The surface covered by this nanobody lay along a helix of a DUF1064 domain-containing protein from Planctomycetia, where hydrophobic and small polar side chains were bordered by charged residues from nearby loops and strands.

Target sequence: MNATEKRFEQNVLWTLKAAGEVKSWRYEAVKFRLANNTFYTPDFMVNRADGLVEFVDVKGSGGWEQHTRIKIKVCAEQYPEFVFAGYTEARGSRNRGEFNREEF

Starting nanobody: QVQLQESGGGLVQSGGSLRLSCAASRNISSLESVGWYRQAPGNQRELVASIYGDDDTYYVDSVKGRFTISRDIAENTVYLQMNSLNPEDTAVYYCKGAKVRDFRISYYWGKGTQVTVSS

Structure prediction before any mutation:
């Protein structure tokens, strides 16, 4: 688990759990096969309080590589029973540890 | 909206102690977490300690055993007790609150309080 993912866990996941929106999570618990020799491993599997399972990918302020975004979109279309979200750390030293959520 | 005000900073000798206070303008229990951050000149602002609504706490390794975060709901205040201070702890200390709505987090910052540790 890298430093950005640790900040996400501390600042987002624990806060959402304290708010009662998240029950639990696991790091890199699932690997999706999207096609022959094409895989996507979300950073977190999140058990939401509403009963849905959410898969989360976390990125630093540098943003997303294009192929990663495509994999998430493909995965979200193939598994409509799950929620797929991406979190990007906000730019600037003052906002370090703050994350913007995008749902796919 | 929630306003946060830090106090308790100052000049202290190495090995000394300070207690920082973060007073909230509204019910502090409405914040899902409150954290202390610090920023030394030329450095990024970094997390020091956090306290959550269930009173679980987190500390970065550099302050474990020396710093204690606590919350007093009746006084609407979060404290950071800083013991065994050294010059590397010199920084502006900021209080940060977080509210959650529908998987969205809103953040509230205080203005900061200076802590200076002399050798």
């Amino acid at each position: 688990m890298n430093a950005t993912e640790k900040r996400f866990e501390q600042n987002v996941l624990w806060t959402l759990k304290a708010a009662g929106e998240v029950k639990s999570w696991r790091y890199e618990a699932v690997k999706f096969r999207l096609a022959n020799n094409t895989f996507y491993t979300p950073d977190f599997m999140v058990n939401r309080a509403d009963g849905l399972v959410e898969f989360v990918d976390v990125k630093g302020s540098g943003g997303w590589e294009q192929h990663t975004r495509i994999k998430i979109k493909v995965c979200a279309e193939q598994y409509p029973e799950f929620v797929f979200a991406g979190y990007t750390e906000a730019r600037g030293s003052r906002n370090r540890g703050e994350f913007n959520r995008e749902e796919f | 909206q929630v306003q946060l005000q830090e106090s308790g900073g100052g000049l202290v000798q190495s090995g000394g102690s300070l207690r920082l206070s973060c007073a909230a303008s509204r019910n502090i229990s409405s914040l899902e977490s409150v954290g202390w951050y610090r920023q030394a000149p030329g450095n990024q602002r970094e997390l020091v300690a956090s306290i959550y609504g269930d009173d679980d706490t987190y500390y970065v390794d550099s302050v474990k055993g020396r710093f204690t975060i606590s919350r007093d709901i009746a006084e609407n205040t979060v404290y950071l007790q800083m013991n065994s201070l050294n010059p590397e702890d010199t920084a502006v200390y900021y209080c940060k609150g977080a509210k959650v709505r529908d998987f969205r987090i809103s953040y509230y910052w205080g203005k900061g309080t200076q802590v200076t540790v002399s050798s």

All structures and outcomes described here came from computation, not from measurement. Residues were numbered sequentially along each chain, without an antibody numbering scheme. Each mutant was made from and compared with the best design so far, called the reference.

The first mutant was F103E/Y107Q. In CDR3, F103 lay against target L16, E21, V22, R48 and R101, with a backbone hydrogen bond to E21, while Y107 touched target E98. Carrying these replacements, the binder was predicted to be greatly impaired, and no reliable complex emerged. Burying a carboxylate beside leucine and valine was probably costly, although Y107Q may also have contributed.

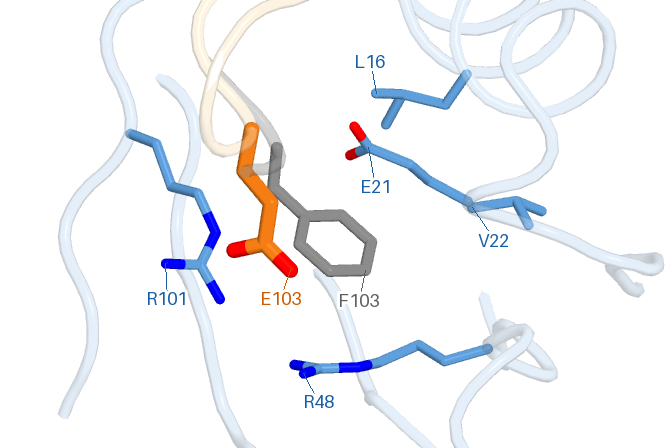
F103E near target L16, E21, V22, R48 and R101, with the old side chain gray, the new one orange and target residues blue. Only one of the repeated predictions is pictured each time, with dashes for its possible hydrogen bonds; only those that persist from model to model count as bonds in the text.

In E32I/R104T, the original E32 of CDR1 touched target A19, and R104 hydrogen-bonded to the backbone of target R101, close to its positive charge. The pair gave a far worse predicted binder. Its placement on the target was uncertain, so contacts could not show which replacement was responsible.

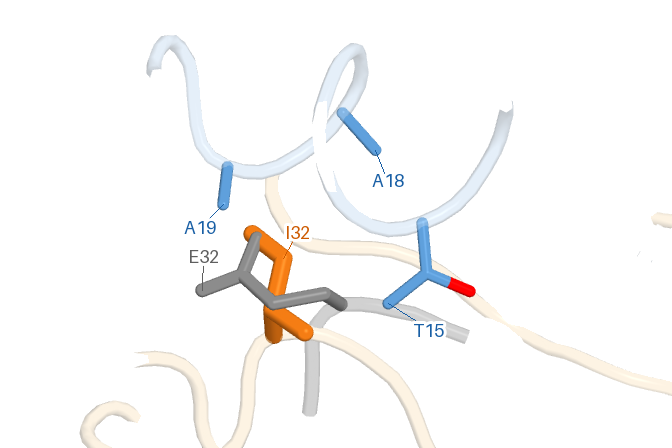
E32I near target T15, A18 and A19.

Y52V/R104E altered the same arginine along with Y52 of CDR2, which hydrogen-bonded to target Q10 and rested on W14 and T15. Predicted affinity was diminished versus the reference, again without a dependable model. Any benefit of a negative charge near target R101 was apparently outweighed, perhaps by losing the tyrosine ring or the arginine's hydrogen bond.

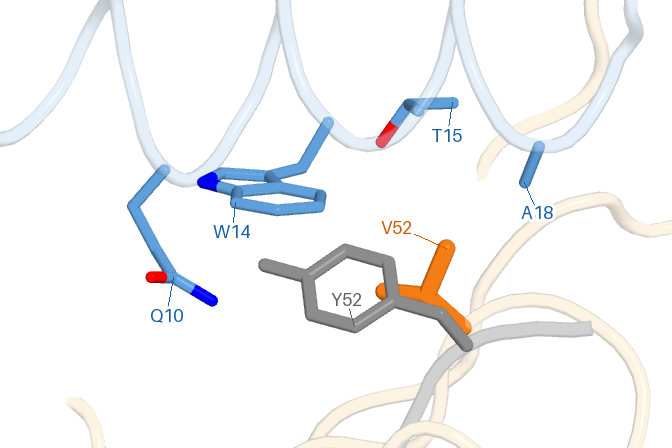
Y52V near target Q10, W14, T15 and A18.

D102S/I105F changed two CDR3 residues: D102, whose backbone bonded to target E21, and I105, which touched target V12 and T15. In this mutant, the modelled interaction was greatly strengthened, and it became the reference. S102 kept the backbone bond, and F105 reached target L16 as well as V12 and T15, although binder V100 and F103 gave up some contacts. The ring plausibly covered the helix better, while serine removed a negative charge near E21. Either could have supplied the gain.

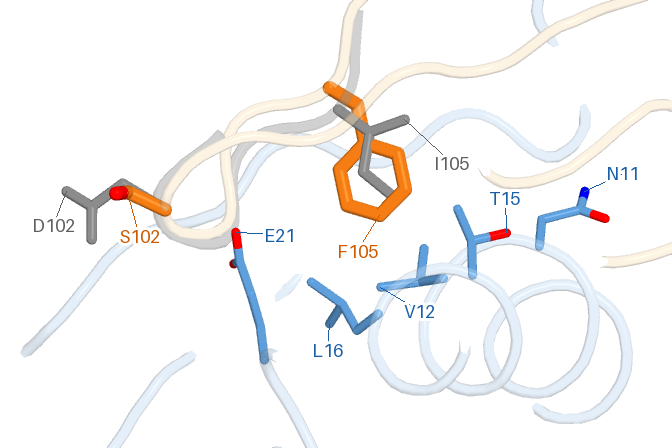
I105F and D102S near target N11, V12, T15, L16 and E21.

Y58N/F105M replaced that new ring together with Y58, which leaned on target Q10. With these replacements, the predicted association deteriorated. N58 still touched Q10, but M105 retained only target T15, and binder F103 lost target V22. A flexible methionine seemed a poor substitute for a broad, flat ring.

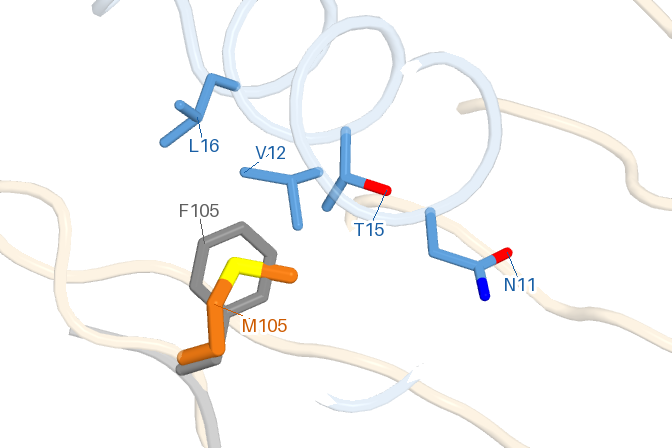
F105M near target N11, V12, T15 and L16.

In S102V/F103L, both original residues bonded through their backbones to target E21, and F103 also contacted target L16, V22 and R48. Carrying this pair, the binder was impaired in predicted binding. Both backbone bonds survived, but the L103 side chain reached only L16. The shorter reach of leucine was a likely cause, though valine was not tested separately.

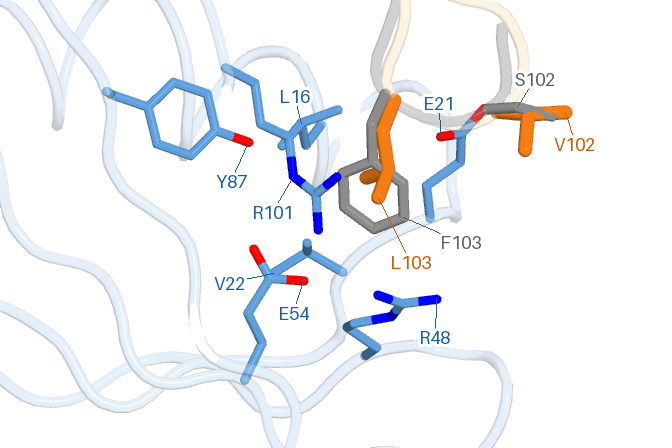
F103L and S102V near target L16, E21, V22, R48, E54, Y87 and R101.

E32L/K96N removed two charges: E32, now against target A18 and A19, and K96, which formed a salt bridge with target E98. The result was essentially no change in predicted binding, and the reference was kept. L32 touched A19, and N96 made no lasting contact. New hydrogen bonds from binder R45 and Y107 to the backbones of target R94 and F99, respectively, may have offset the missing salt bridge.

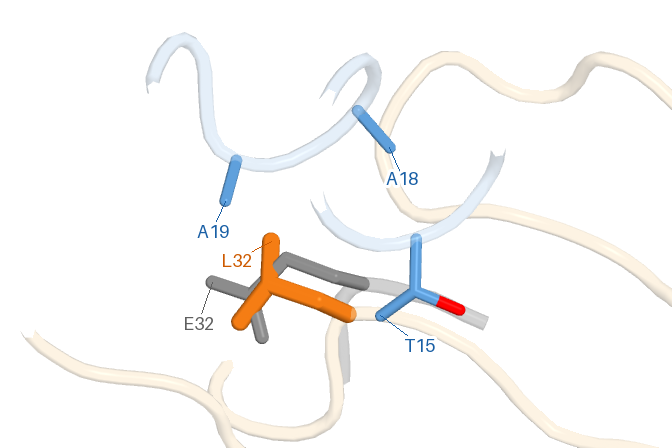
E32L near target T15, A18 and A19.

F105Y added only a hydroxyl to the ring lying on target V12, T15 and L16. Predicted affinity was sharply diminished, and the binder could not be placed with confidence. The hydroxyl probably either lacked room or was buried without a hydrogen-bonding partner.

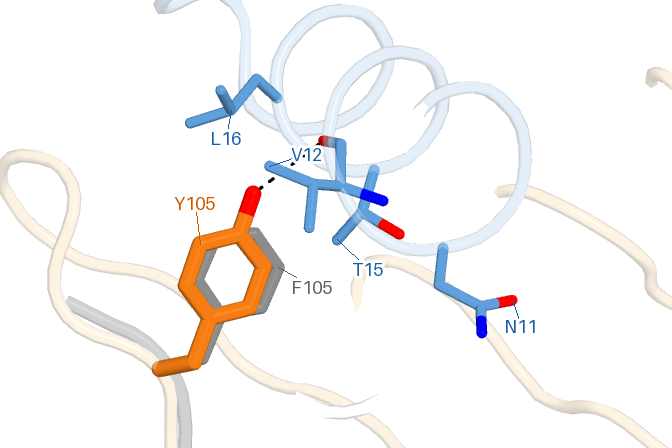
F105Y near target N11, V12, T15 and L16.

E32L/K96G again replaced the glutamate beside target A18 and A19 and the lysine paired with target E98. In this mutant, the modelled interaction was greatly weakened. L32 touched A19 and G96 had no stable partner, while binder S33, Q44 and Y52 each lost an interaction. Because the only difference from E32L/K96N was at position 96, loss of the salt bridge alone was an insufficient explanation. Glycine may have loosened the base of CDR3.

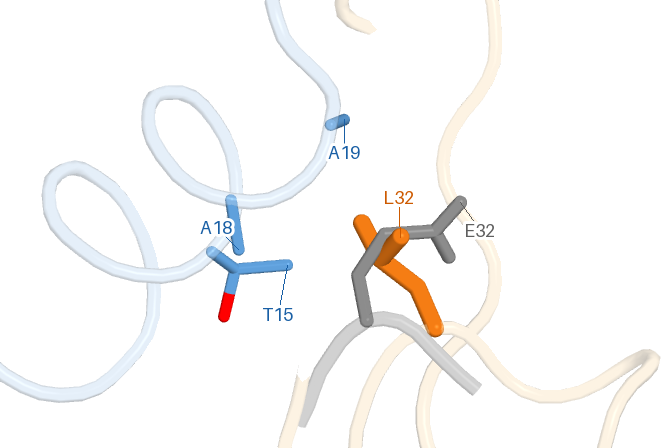
E32L beside target T15, A18 and A19.

E32Y/F105I put a ring at the position touching target A18 and A19 and restored isoleucine over target V12, T15 and L16. With this pair, the computed association worsened. Both new residues kept those partners, although binder F103 lost target V22 and V100 gained contacts. Isoleucine may have fitted the patch less well than phenylalanine, but the contacts did not settle the cause.

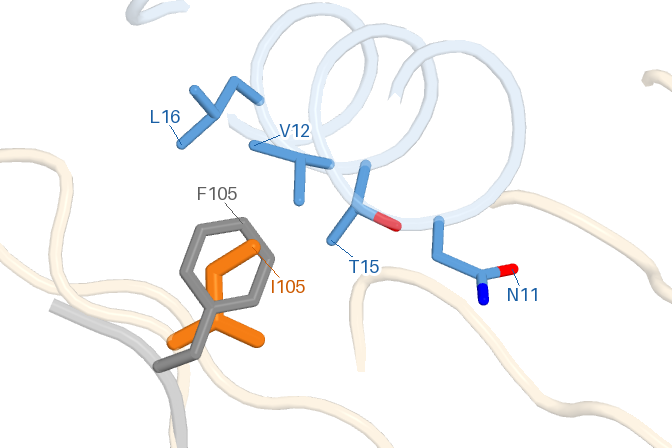
F105I near target N11, V12, T15 and L16.

Y52V/F105G exchanged two aromatic residues facing the helix: Y52 at target Q10, W14 and T15, and F105 at target V12, T15 and L16. Carrying both replacements, the binder was predicted to be severely impaired, with no trustworthy bound arrangement. The small residues presumably left too much of the helix uncovered.

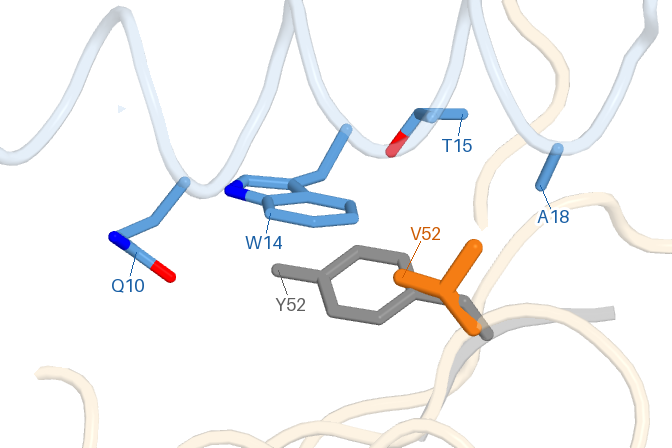
Y52V, with the mutant laid onto the earlier design's pose, near target Q10, W14, T15 and A18.

Y58F removed the hydroxyl from the tyrosine resting on target Q10. It brought no appreciable change in predicted binding and was not carried forward. F58 still lay against Q10, suggesting that the hydroxyl was dispensable in this setting.

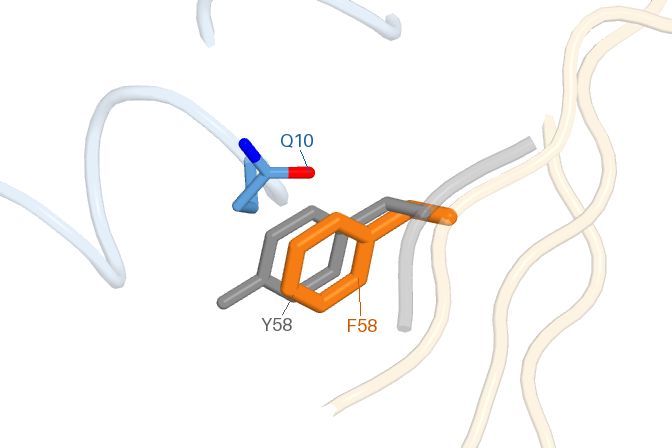
Y58F beside target Q10.

E32P introduced proline where glutamate touched target A18 and A19. Predicted affinity improved, and this mutant became the reference. P32 kept both alanine contacts and added target T15. A compact, uncharged side chain plausibly suited these small residues, and proline may also have steadied CDR1.

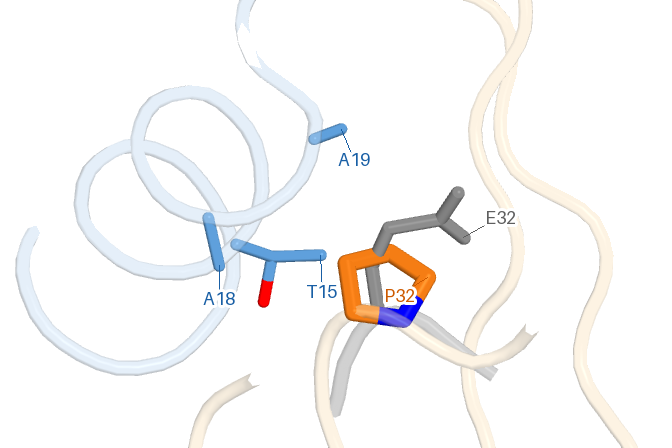
E32P near target T15, A18 and A19.

F103W/Y107K enlarged the ring contacting target L16, V22, R48 and R101 and replaced the tyrosine on target E98. In this mutant, the predicted interaction was much weakened. W103 gained packing against target E21 and E54 but lost R101 and the backbone bond to E21. K107 touched E98 without forming a salt bridge. The bulkier indole may have displaced the loop, though the two replacements were not separated.

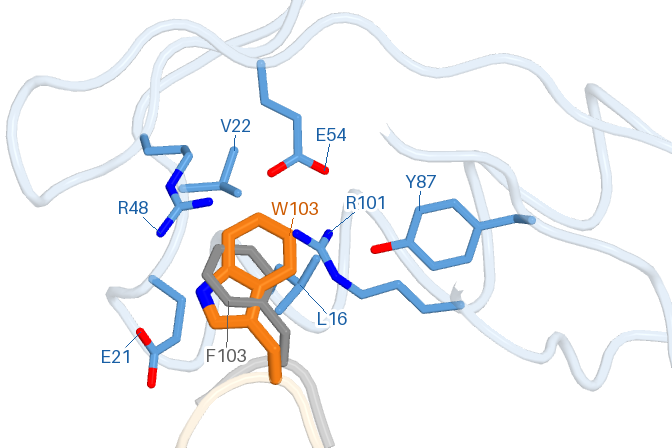
F103W near target L16, E21, V22, R48, E54, Y87 and R101.

S33T/S102N altered S33, which touched and hydrogen-bonded to target T15, and S102, whose backbone bonded to target E21. With these replacements, the modelled association improved, giving a new reference. Both positions kept their interactions, while binder Y52 gained packing on target Q10 and V100 on target L16. The benefit may have come from a subtle settling of the loops, attributable to either replacement.

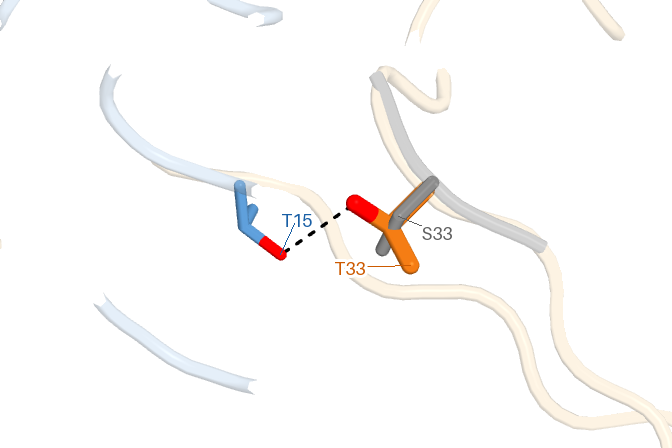
S33T beside target T15.

P32V replaced the proline lying against target T15, A18 and A19. Carrying valine, the binder was about unchanged in predicted binding, so proline was retained. V32 kept the alanines but lost T15, and binder Q44 gained packing on target R96. This suggested that neither the T15 contact nor proline's rigidity was essential, and that a compact nonpolar residue could suffice.

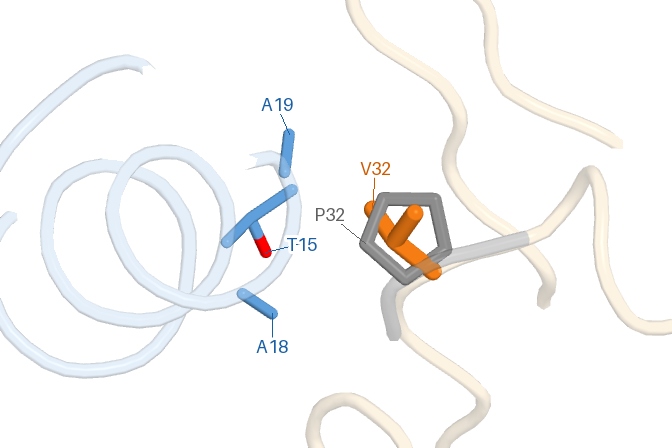
P32V near target T15, A18 and A19.

The best design overall carried E32P/S33T/D102N/I105F. Its interface was modelled with confidence, and it was predicted to bind far better than the starting nanobody.

Final sequence: QVQLQESGGGLVQSGGSLRLSCAASRNISSLPTVGWYRQAPGNQRELVASIYGDDDTYYVDSVKGRFTISRDIAENTVYLQMNSLNPEDTAVYYCKGAKVRNFRFSYYWGKGTQVTVSS

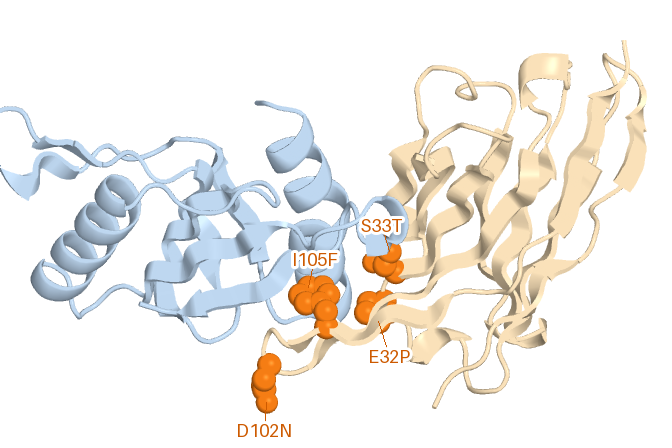
The whole final complex, with the target pale blue, the binder pale orange and side chains that differ from the start shown as orange spheres.

Taken together, the predictions favored a binder that covered the target helix with closely fitting aromatic rings. Phenylalanine suited binder position 105, over target V12, T15 and L16, and position 103, among target L16, V22, R48 and R101. The favored designs also kept Y52 against target Q10 and W14 and Y107 against target E98, whereas position 58 accepted tyrosine or phenylalanine. Around this core, they had compact proline or valine at 32, a hydroxyl at 33 for target T15, and a neutral polar residue at 102, with the backbones of 102 and 103 bonded to target E21.

The clearest things to avoid, by these predictions, were tyrosine at binder position 105 and glycine at 96, where lysine or, alongside E32L, asparagine was tolerated. Mutants with nonaromatic residues at 105, a charged, smaller or larger residue at 103, or replacements of Y52, R104 or Y107 were also disfavored, although that evidence came from paired replacements and was less certain for any one position.